Q: The target is a bacterial response regulator receiver protein.

Target sequence: MSRLLVVDDEANIRLLYSEELSDEGYSVETAATIAEAVEKLEQQAFDLAVLDIKLKNESGIELLQKIVKERHDMPVILCSAFSCYKDDFSAWLADSYVVKSGDMTELKEEIKRVLAKKAQRRAAGM

Starting minibinder: SNLSPREARILKLIIEAVKELMKVKTREARRDVTLKYLDKFPDGFDKEAFYFGAMELYKEEAAAQ

The predicted pose of the binder on its target:
């Protein structure tokens, strides 16, 4: 069972994503702040993080930097309310970018794609 | 000028980073360059402005080739 961390300062989003992704068969933990996210990352391993760019009084890019520096093999999907950044980010720090929506279809598809790509990289590196 | 000193510094570093990013060929090298430049900013909002500004300029430069 893949373990996901969802980081978003909006309680409605944390609830929606936790329920929808748990229904897909994932184990889901949530965090409202960078400090809470870091605490959870220190307590257990995750297979993927979904990270809001705009957090209350802080930027998700700061957490992205921390994750990449310390956890080389955990992919990150960036989430934003704005579509202007919707491109393939796999060559940068994040592995994907998804526009926040009540329709979870795109996020579910990207999670599957990114996890499959991670598993493929692990198999090739054997 | 229309740029604050803070904005001018961010723009300068975006330009420098993109020049380096255009020279490297691997994902690991691009990550290393990006992490190096992010470390130059103590403020998370400046990191955000740099990150997306560099990405946009990189895409423009790549499209121009």
């Amino acid at each position: 069972m893949s373990r996901l961390l969802v980081v978003d300062d909006e309680a409605n989003i944390r609830l929606l994503y936790s329920e929808e992704l748990s229904d897909e068969g994932y184990s889901v933990e949530t965090a409202a702040t960078i400090a809470e996210a870091v605490e959870k990352l220190e307590q257990q391993a995750f297979d993927l993080a979904v990270l809001d760019i705009k957090l209350k009084n802080e930027s998700g890019i700061e957490l992205l930097q921390k994750i990449v520096k310390e956890r080389h093999d955990m992919p990150v999907i960036l989430c934003s309310a704005f579509s202007c950044y919707k491109d393939d980010f796999s060559a940068w720090l994040a592995d994907s970018y998804v526009v926040k929506s009540g329709d979870m279809t795109e996020l579910k598809e990207e999670i599957k794609r990114v996890l499959a790509k991670k598993a493929q990289r692990r198999a090739a590196g054997m | 000028s229309n740029l604050s000193p803070r904005e001018a510094r961010i723009l300068k570093l975006i330009i420098e980073a993109v020049k380096e990013l255009m020279k490297v060929k691997t994902r690991e090298a691009r990550r290393d360059v990006t992490l190096k430049y992010l470390d130059k900013f103590p403020d998370g909002f400046d990191k955000e402005a740099f990150y997306f500004g560099a990405m946009e300029l990189y895409k423009e430069e790549a499209a121009a080739q």

A: All structures and binding outcomes here come from computation, not measurement.

Q: Is predicted binding worse or better with R30K and T34V in the binder?

A: Better. In helix 2, Arg30 only grazes target Ala91, whereas Lys30 rests against target Trp92. Val34 keeps threonine's contact with target Leu93 and adds Trp92, though binder Tyr51 loses target Leu64. Trading a hydroxyl for a methyl plausibly suits this hydrophobic patch, but neither substitution can take sole credit. Both carry forward, making this the incumbent.

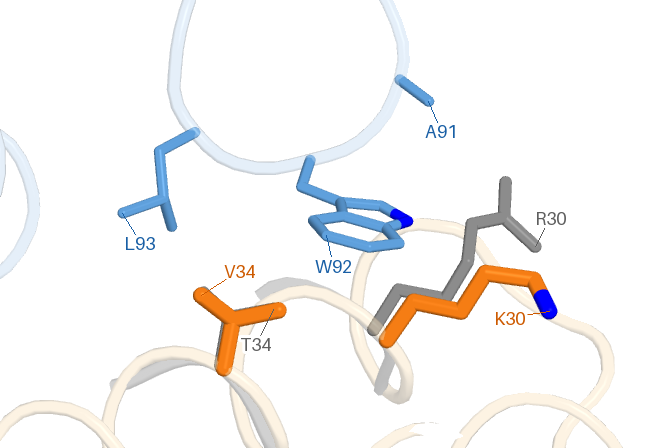
R30K and T34V beside target Ala91, Trp92 and Leu93, with old side chains gray, new ones orange and target residues blue. Here and below, any dashes link polar atoms that lie close in one sampled model; the description keeps to bonds found in a majority of the models.

Q: Would L35Y with M55I hurt how the binder sticks?

A: Yes, it's predicted to hurt badly. Leu35 in helix 2 lies against target Val68, Lys69 and Leu93, and Met55 in helix 3 against target Trp92. The variant has no reliable docking position. Tyrosine may be too bulky, or branched isoleucine may lack methionine's reach.

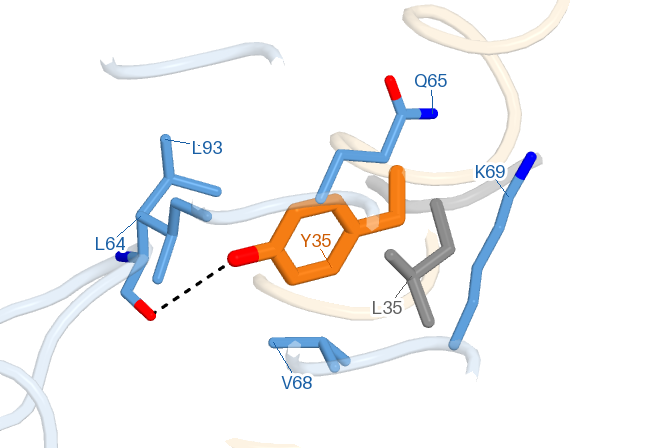
L35Y near target Gln65, Val68, Lys69 and Leu93.

Q: Do E48K and Y51E weaken or strengthen the grip?

A: They weaken the modelled grip greatly. In helix 3, Glu48 forms a salt bridge with target Lys54, hydrogen-bonds to Ser59 and touches Ile53 and Ile61. Tyr51 covers target Ile61 and Leu93. No dependable pose remains, perhaps because one substitution sets like charges together and the other pushes a charge into hydrophobic surface.

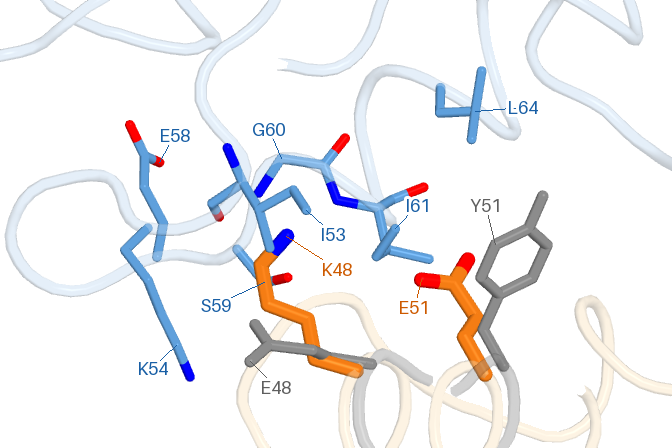
E48K and Y51E, overlaid on the incumbent's pose, near target Lys54, Ser59 and Ile61.

Q: True or false: L21P with L38I would boost affinity.

A: False; predicted affinity falls sharply. Leu21 in helix 1 contacts target Trp92, and Leu38 in helix 2 contacts target Gln65. The variant cannot be placed with confidence. Proline tends to break helices, making it the likelier culprit, but isoleucine may contribute.

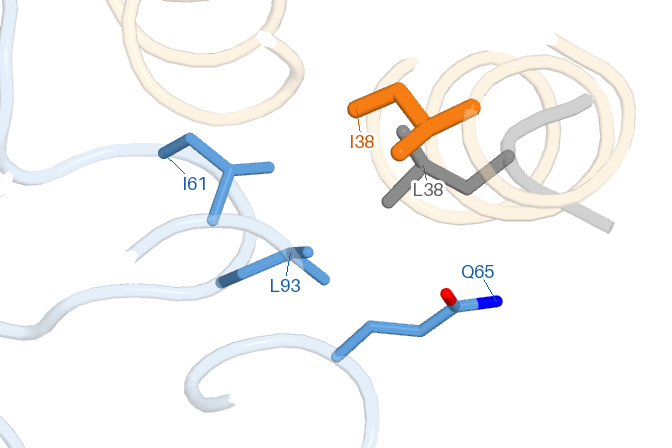
L38I, overlaid on the incumbent's pose, near target Ile61, Gln65 and Leu93.

Q: True or false: the L38S and K47Y variant would outperform the incumbent.

A: False, it is expected to underperform by far. Leu38 leans on target Gln65, while Lys47 in helix 3 hydrogen-bonds to the same residue. No convincing complex emerges. Serine offers little packing surface and tyrosine cannot mimic lysine's flexible amine, so both holds on Gln65 may suffer.

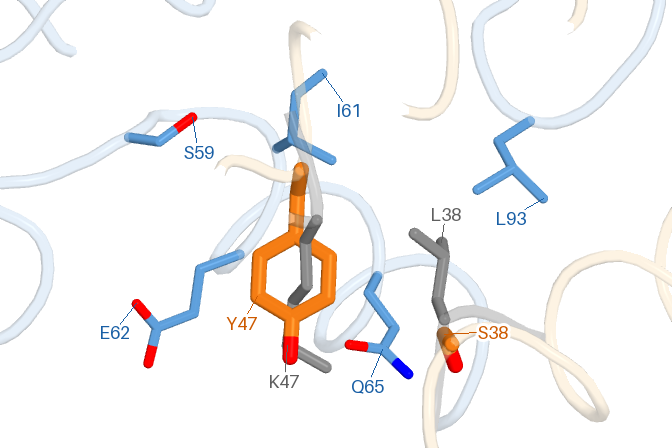
L38S and K47Y, overlaid on the incumbent's pose, near target Glu62 and Gln65.

Q: Does the L21Q and E48D variant show enhanced affinity?

A: No, predicted affinity is greatly diminished, and the binding geometry becomes uncertain. Glutamine puts a polar group where Leu21 meets target Trp92. Aspartate keeps Glu48's charge but is shorter, and may not reach target Lys54 and Ser59. Either could be responsible.

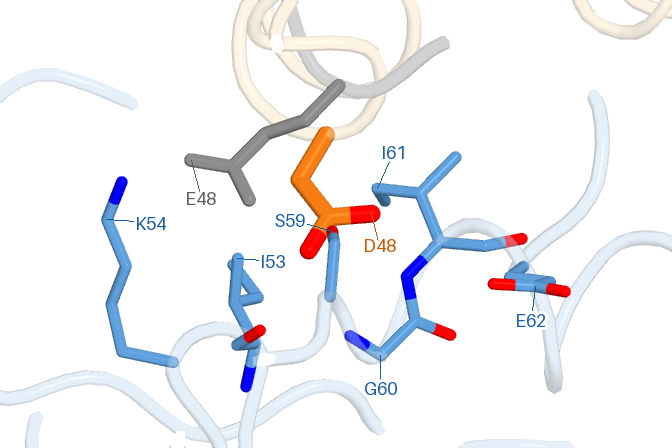
E48D, overlaid on the incumbent's pose, near target Ile53, Lys54, Ser59 and Ile61.

Q: Is binding worse or better with L38H and F45Q?

A: Much worse, by prediction. Leu38 sits against target Gln65, and Phe45 in helix 3 against the target's loop residues Asn57 and Glu58. The variant finds no trustworthy pose. Both replacements are more polar, which could cost packing at the interface or within the binder.

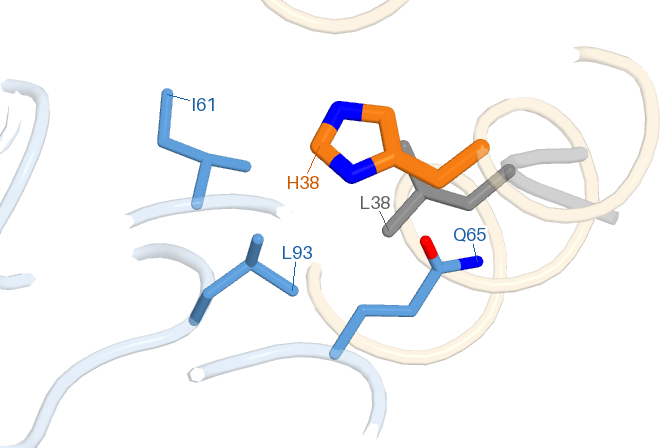
L38H near target Ile61, Gln65 and Leu93.

Q: Would F52V with E56D hurt binding?

A: Yes, it's predicted to hurt severely, with no credible docked arrangement. In helix 3, Phe52 spans target Ile53, Ile61 and Tyr85, while Glu56 merely brushes Tyr85. Valine probably leaves a gap where the ring sits, although aspartate, a poor helix former, may share the blame.

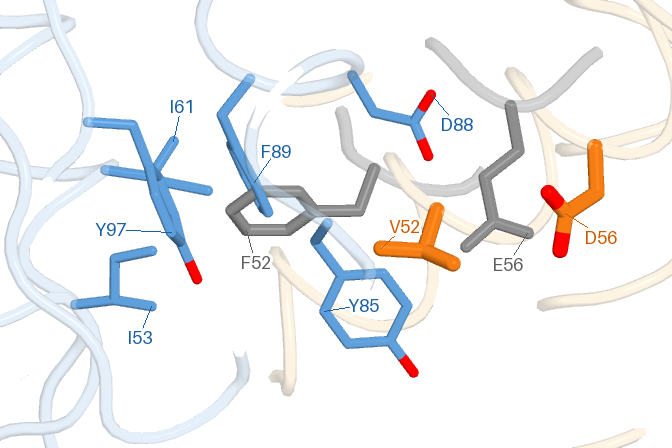
F52V and E56D near target Ile53, Ile61, Tyr85 and Asp88.

Q: Does F52Y alone weaken or strengthen the grip?

A: It weakens the computed grip. Tyr52 still meets target Ile53 and Tyr85 but loses Ile61. The added hydroxyl seems to fit poorly in this largely nonpolar spot. Taken with the valine variant, this suggests a preference for a large, purely hydrophobic side chain.

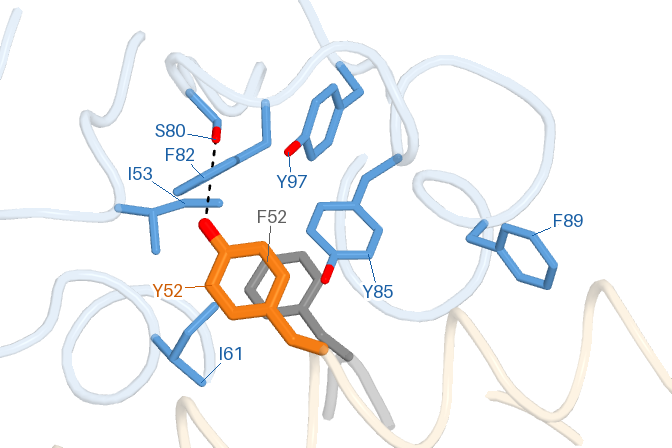
F52Y near target Ile53, Ile61 and Tyr85.

Q: True or false: F45G with Y51F would raise affinity.

A: False; modelled affinity drops a long way. Gly45 gives up the contacts with target Asn57 and Glu58. Phe51 retains target Ile61 and Leu93 and adds Leu64, Leu78, Phe89 and Trp92. Elsewhere, binder Arg27 loses its salt bridge to target Asp95 and its hydrogen bonds to the backbone of Ala91 and Ala94. Extra hydrophobic contact does not rescue the pair; glycine may loosen helix 3, but its effect isn't isolated.

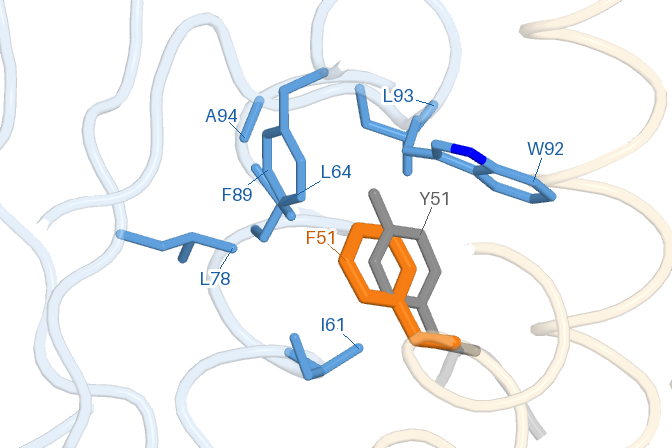
Y51F among target Ile61, Leu64, Leu78, Phe89, Trp92 and Leu93.

Q: True or false: the L35Q and F45I variant would beat the incumbent.

A: False, they roughly tie in the prediction, so the incumbent stays. Gln35 loses target Val68, keeps Lys69 and Leu93, and gains a hydrogen bond to Gln65. Ile45 holds only target Glu58. Binder Arg27 again loses its salt bridge and backbone bonds, while binder Arg31 gains a bond to the backbone of target Ser90. Gains may offset losses, and since this variant ties, Arg27's bonds are unlikely to explain the previous step's drop alone.

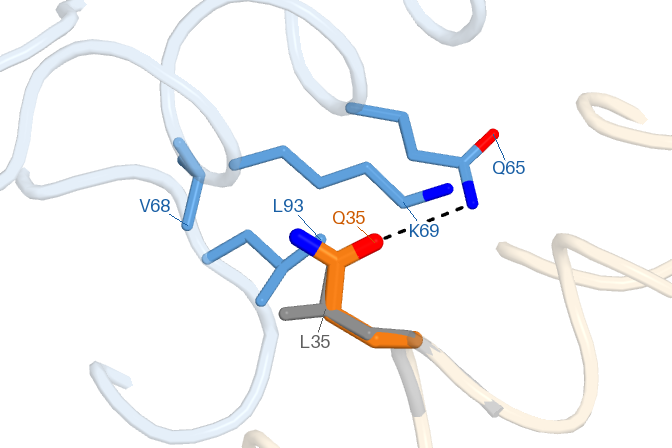
L35Q near target Gln65, Val68, Lys69 and Leu93.

Q: Does Y51H show enhanced affinity over the incumbent?

A: No, computed affinity is far lower. Tyr51's seat on target Ile61 and Leu93 gives way to an unreliable pose. This substitution stands alone, so the position clearly matters to the prediction. Histidine is probably too small and polar for the patch, consistent with the earlier glutamate variant.

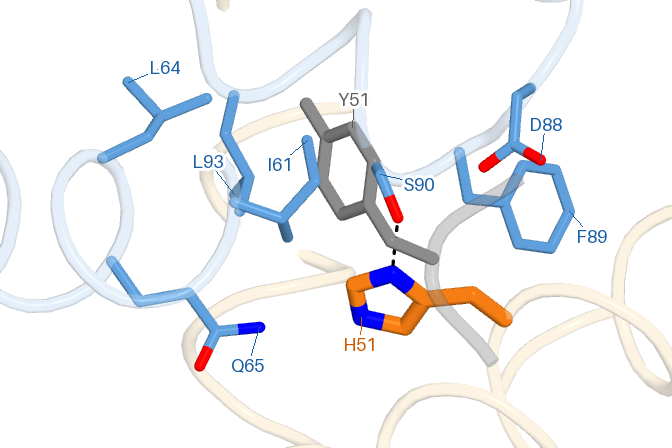
Y51H near target Ile61, Leu64, Phe89 and Leu93.

Q: Is binding worse or better with R31M and L35F?

A: It is predicted to be far worse. Arg31 in helix 2 lies along target Val68 and Leu93, which Leu35 also touches, and the variant has no well-defined placement. Both aromatic replacements at position 35 accompany large losses while slender glutamine is tolerated, suggesting crowding. Each has a partner substitution, however, and losing arginine could matter here.

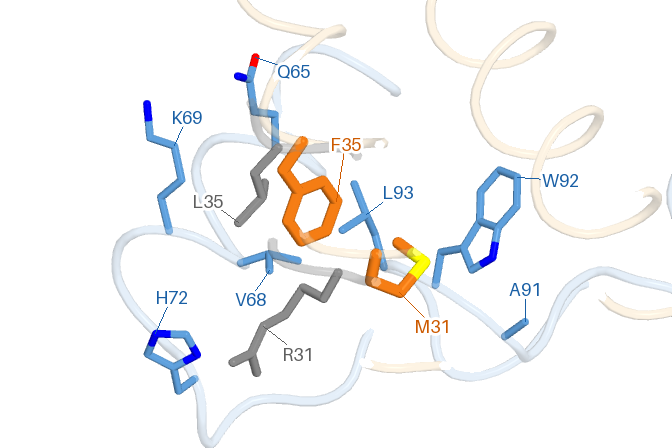
R31M and L35F, overlaid on the incumbent's pose, near target Val68, Lys69 and Leu93.

Q: Would I15K with P42D hurt how the binder sticks?

A: No, the prediction is that it helps. Position 15 in helix 1 and position 42 in a loop make no consistent target contact before or after, so contacts don't explain the gain. An effect on the binder's own fold or charge is possible. Both substitutions join the incumbent.

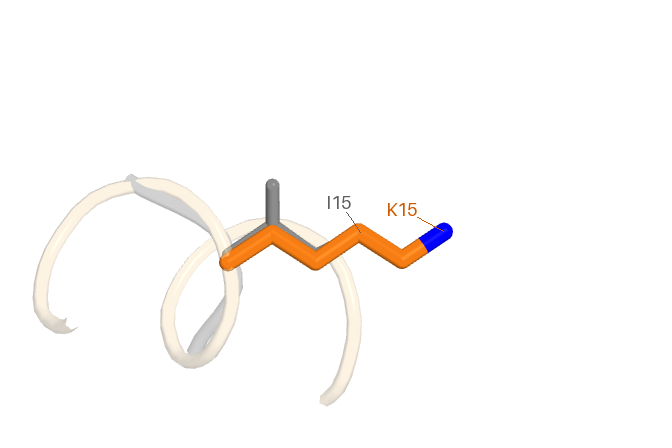
I15K, with no target residue close enough to be drawn.

Q: Does K59H weaken or strengthen the grip?

A: It strengthens the predicted grip. Lys59 in helix 3 rests on target Phe89; His59 instead nestles against target Asp88 and hydrogen-bonds to it. Binder Tyr51 also regains target Leu64. The compact ring may be well placed to bond with this loop, apparently outweighing a new like-charge approach between binder Glu56 and target Asp88. K59H carries forward.

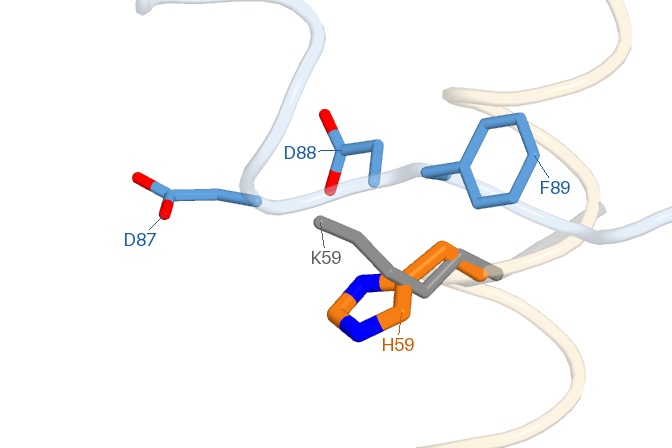
K59H near target Asp87, Asp88 and Phe89.

Q: True or false: E48N would boost affinity.

A: False; expected affinity goes down steeply. Asn48 keeps the hydrogen bond to target Ser59 and the contact with Ile61, but loses Ile53 and Lys54, salt bridge included. New contacts, such as binder Gly44's backbone bond to target Ser59, don't compensate. With the lysine and aspartate variants, this suggests that both glutamate's charge and its length matter.

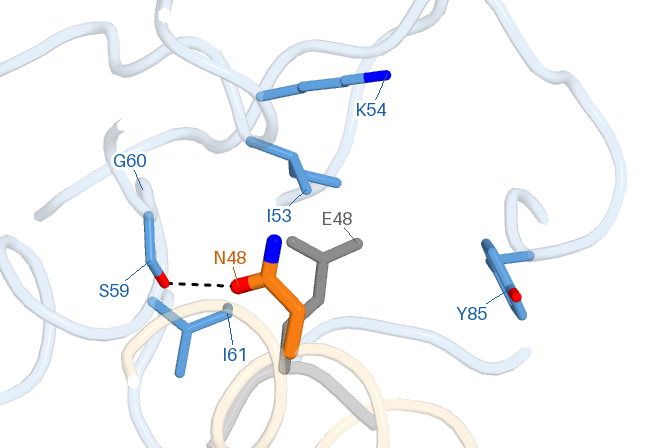
E48N near target Ile53, Lys54, Ser59 and Ile61.

Q: Which design is best overall?

A: The one carrying I15K, R30K, T34V, P42D and K59H. It is predicted to bind far better than the starting design, with a confidently modelled interface.

Final sequence: SNLSPREARILKLIKEAVKELMKVKTREAKRDVVLKYLDKFDDGFDKEAFYFGAMELYHEEAAAQ

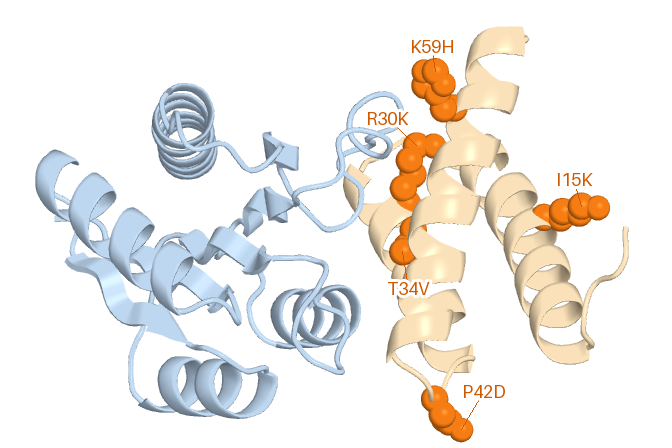
The final complex, with the target pale blue, the binder pale orange and side chains that differ from the start as orange spheres.

Q: What does this target want from a binder?

A: The predictions favor hydrophobic coverage bordered by well-placed polar bonds. Single substitutions give the clearest evidence, all in binder helix 3: Glu48 as a long acid reaching target Lys54 and Ser59, Tyr51 as a large aromatic over Ile61, Leu64 and Leu93, Phe52 as a nonpolar ring against Ile53, Ile61 and Tyr85, and His59 as a hydrogen-bonding partner for Asp88.

With less certainty, they favor covering target Trp92 and Leu93 with binder Leu21, Lys30, Val34 and Met55, and keeping binder Leu38 and Lys47 at target Gln65. Binder position 35 seems to suit leucine or glutamine, and position 45 a sizable hydrophobic side chain.

They disfavor shortening, neutralizing or reversing binder Glu48, putting smaller polar residues at 51, and adding a hydroxyl at 52. Paired substitutions also caution against aromatics at 35, polar residues at 38, and proline or glycine within the binder's helices.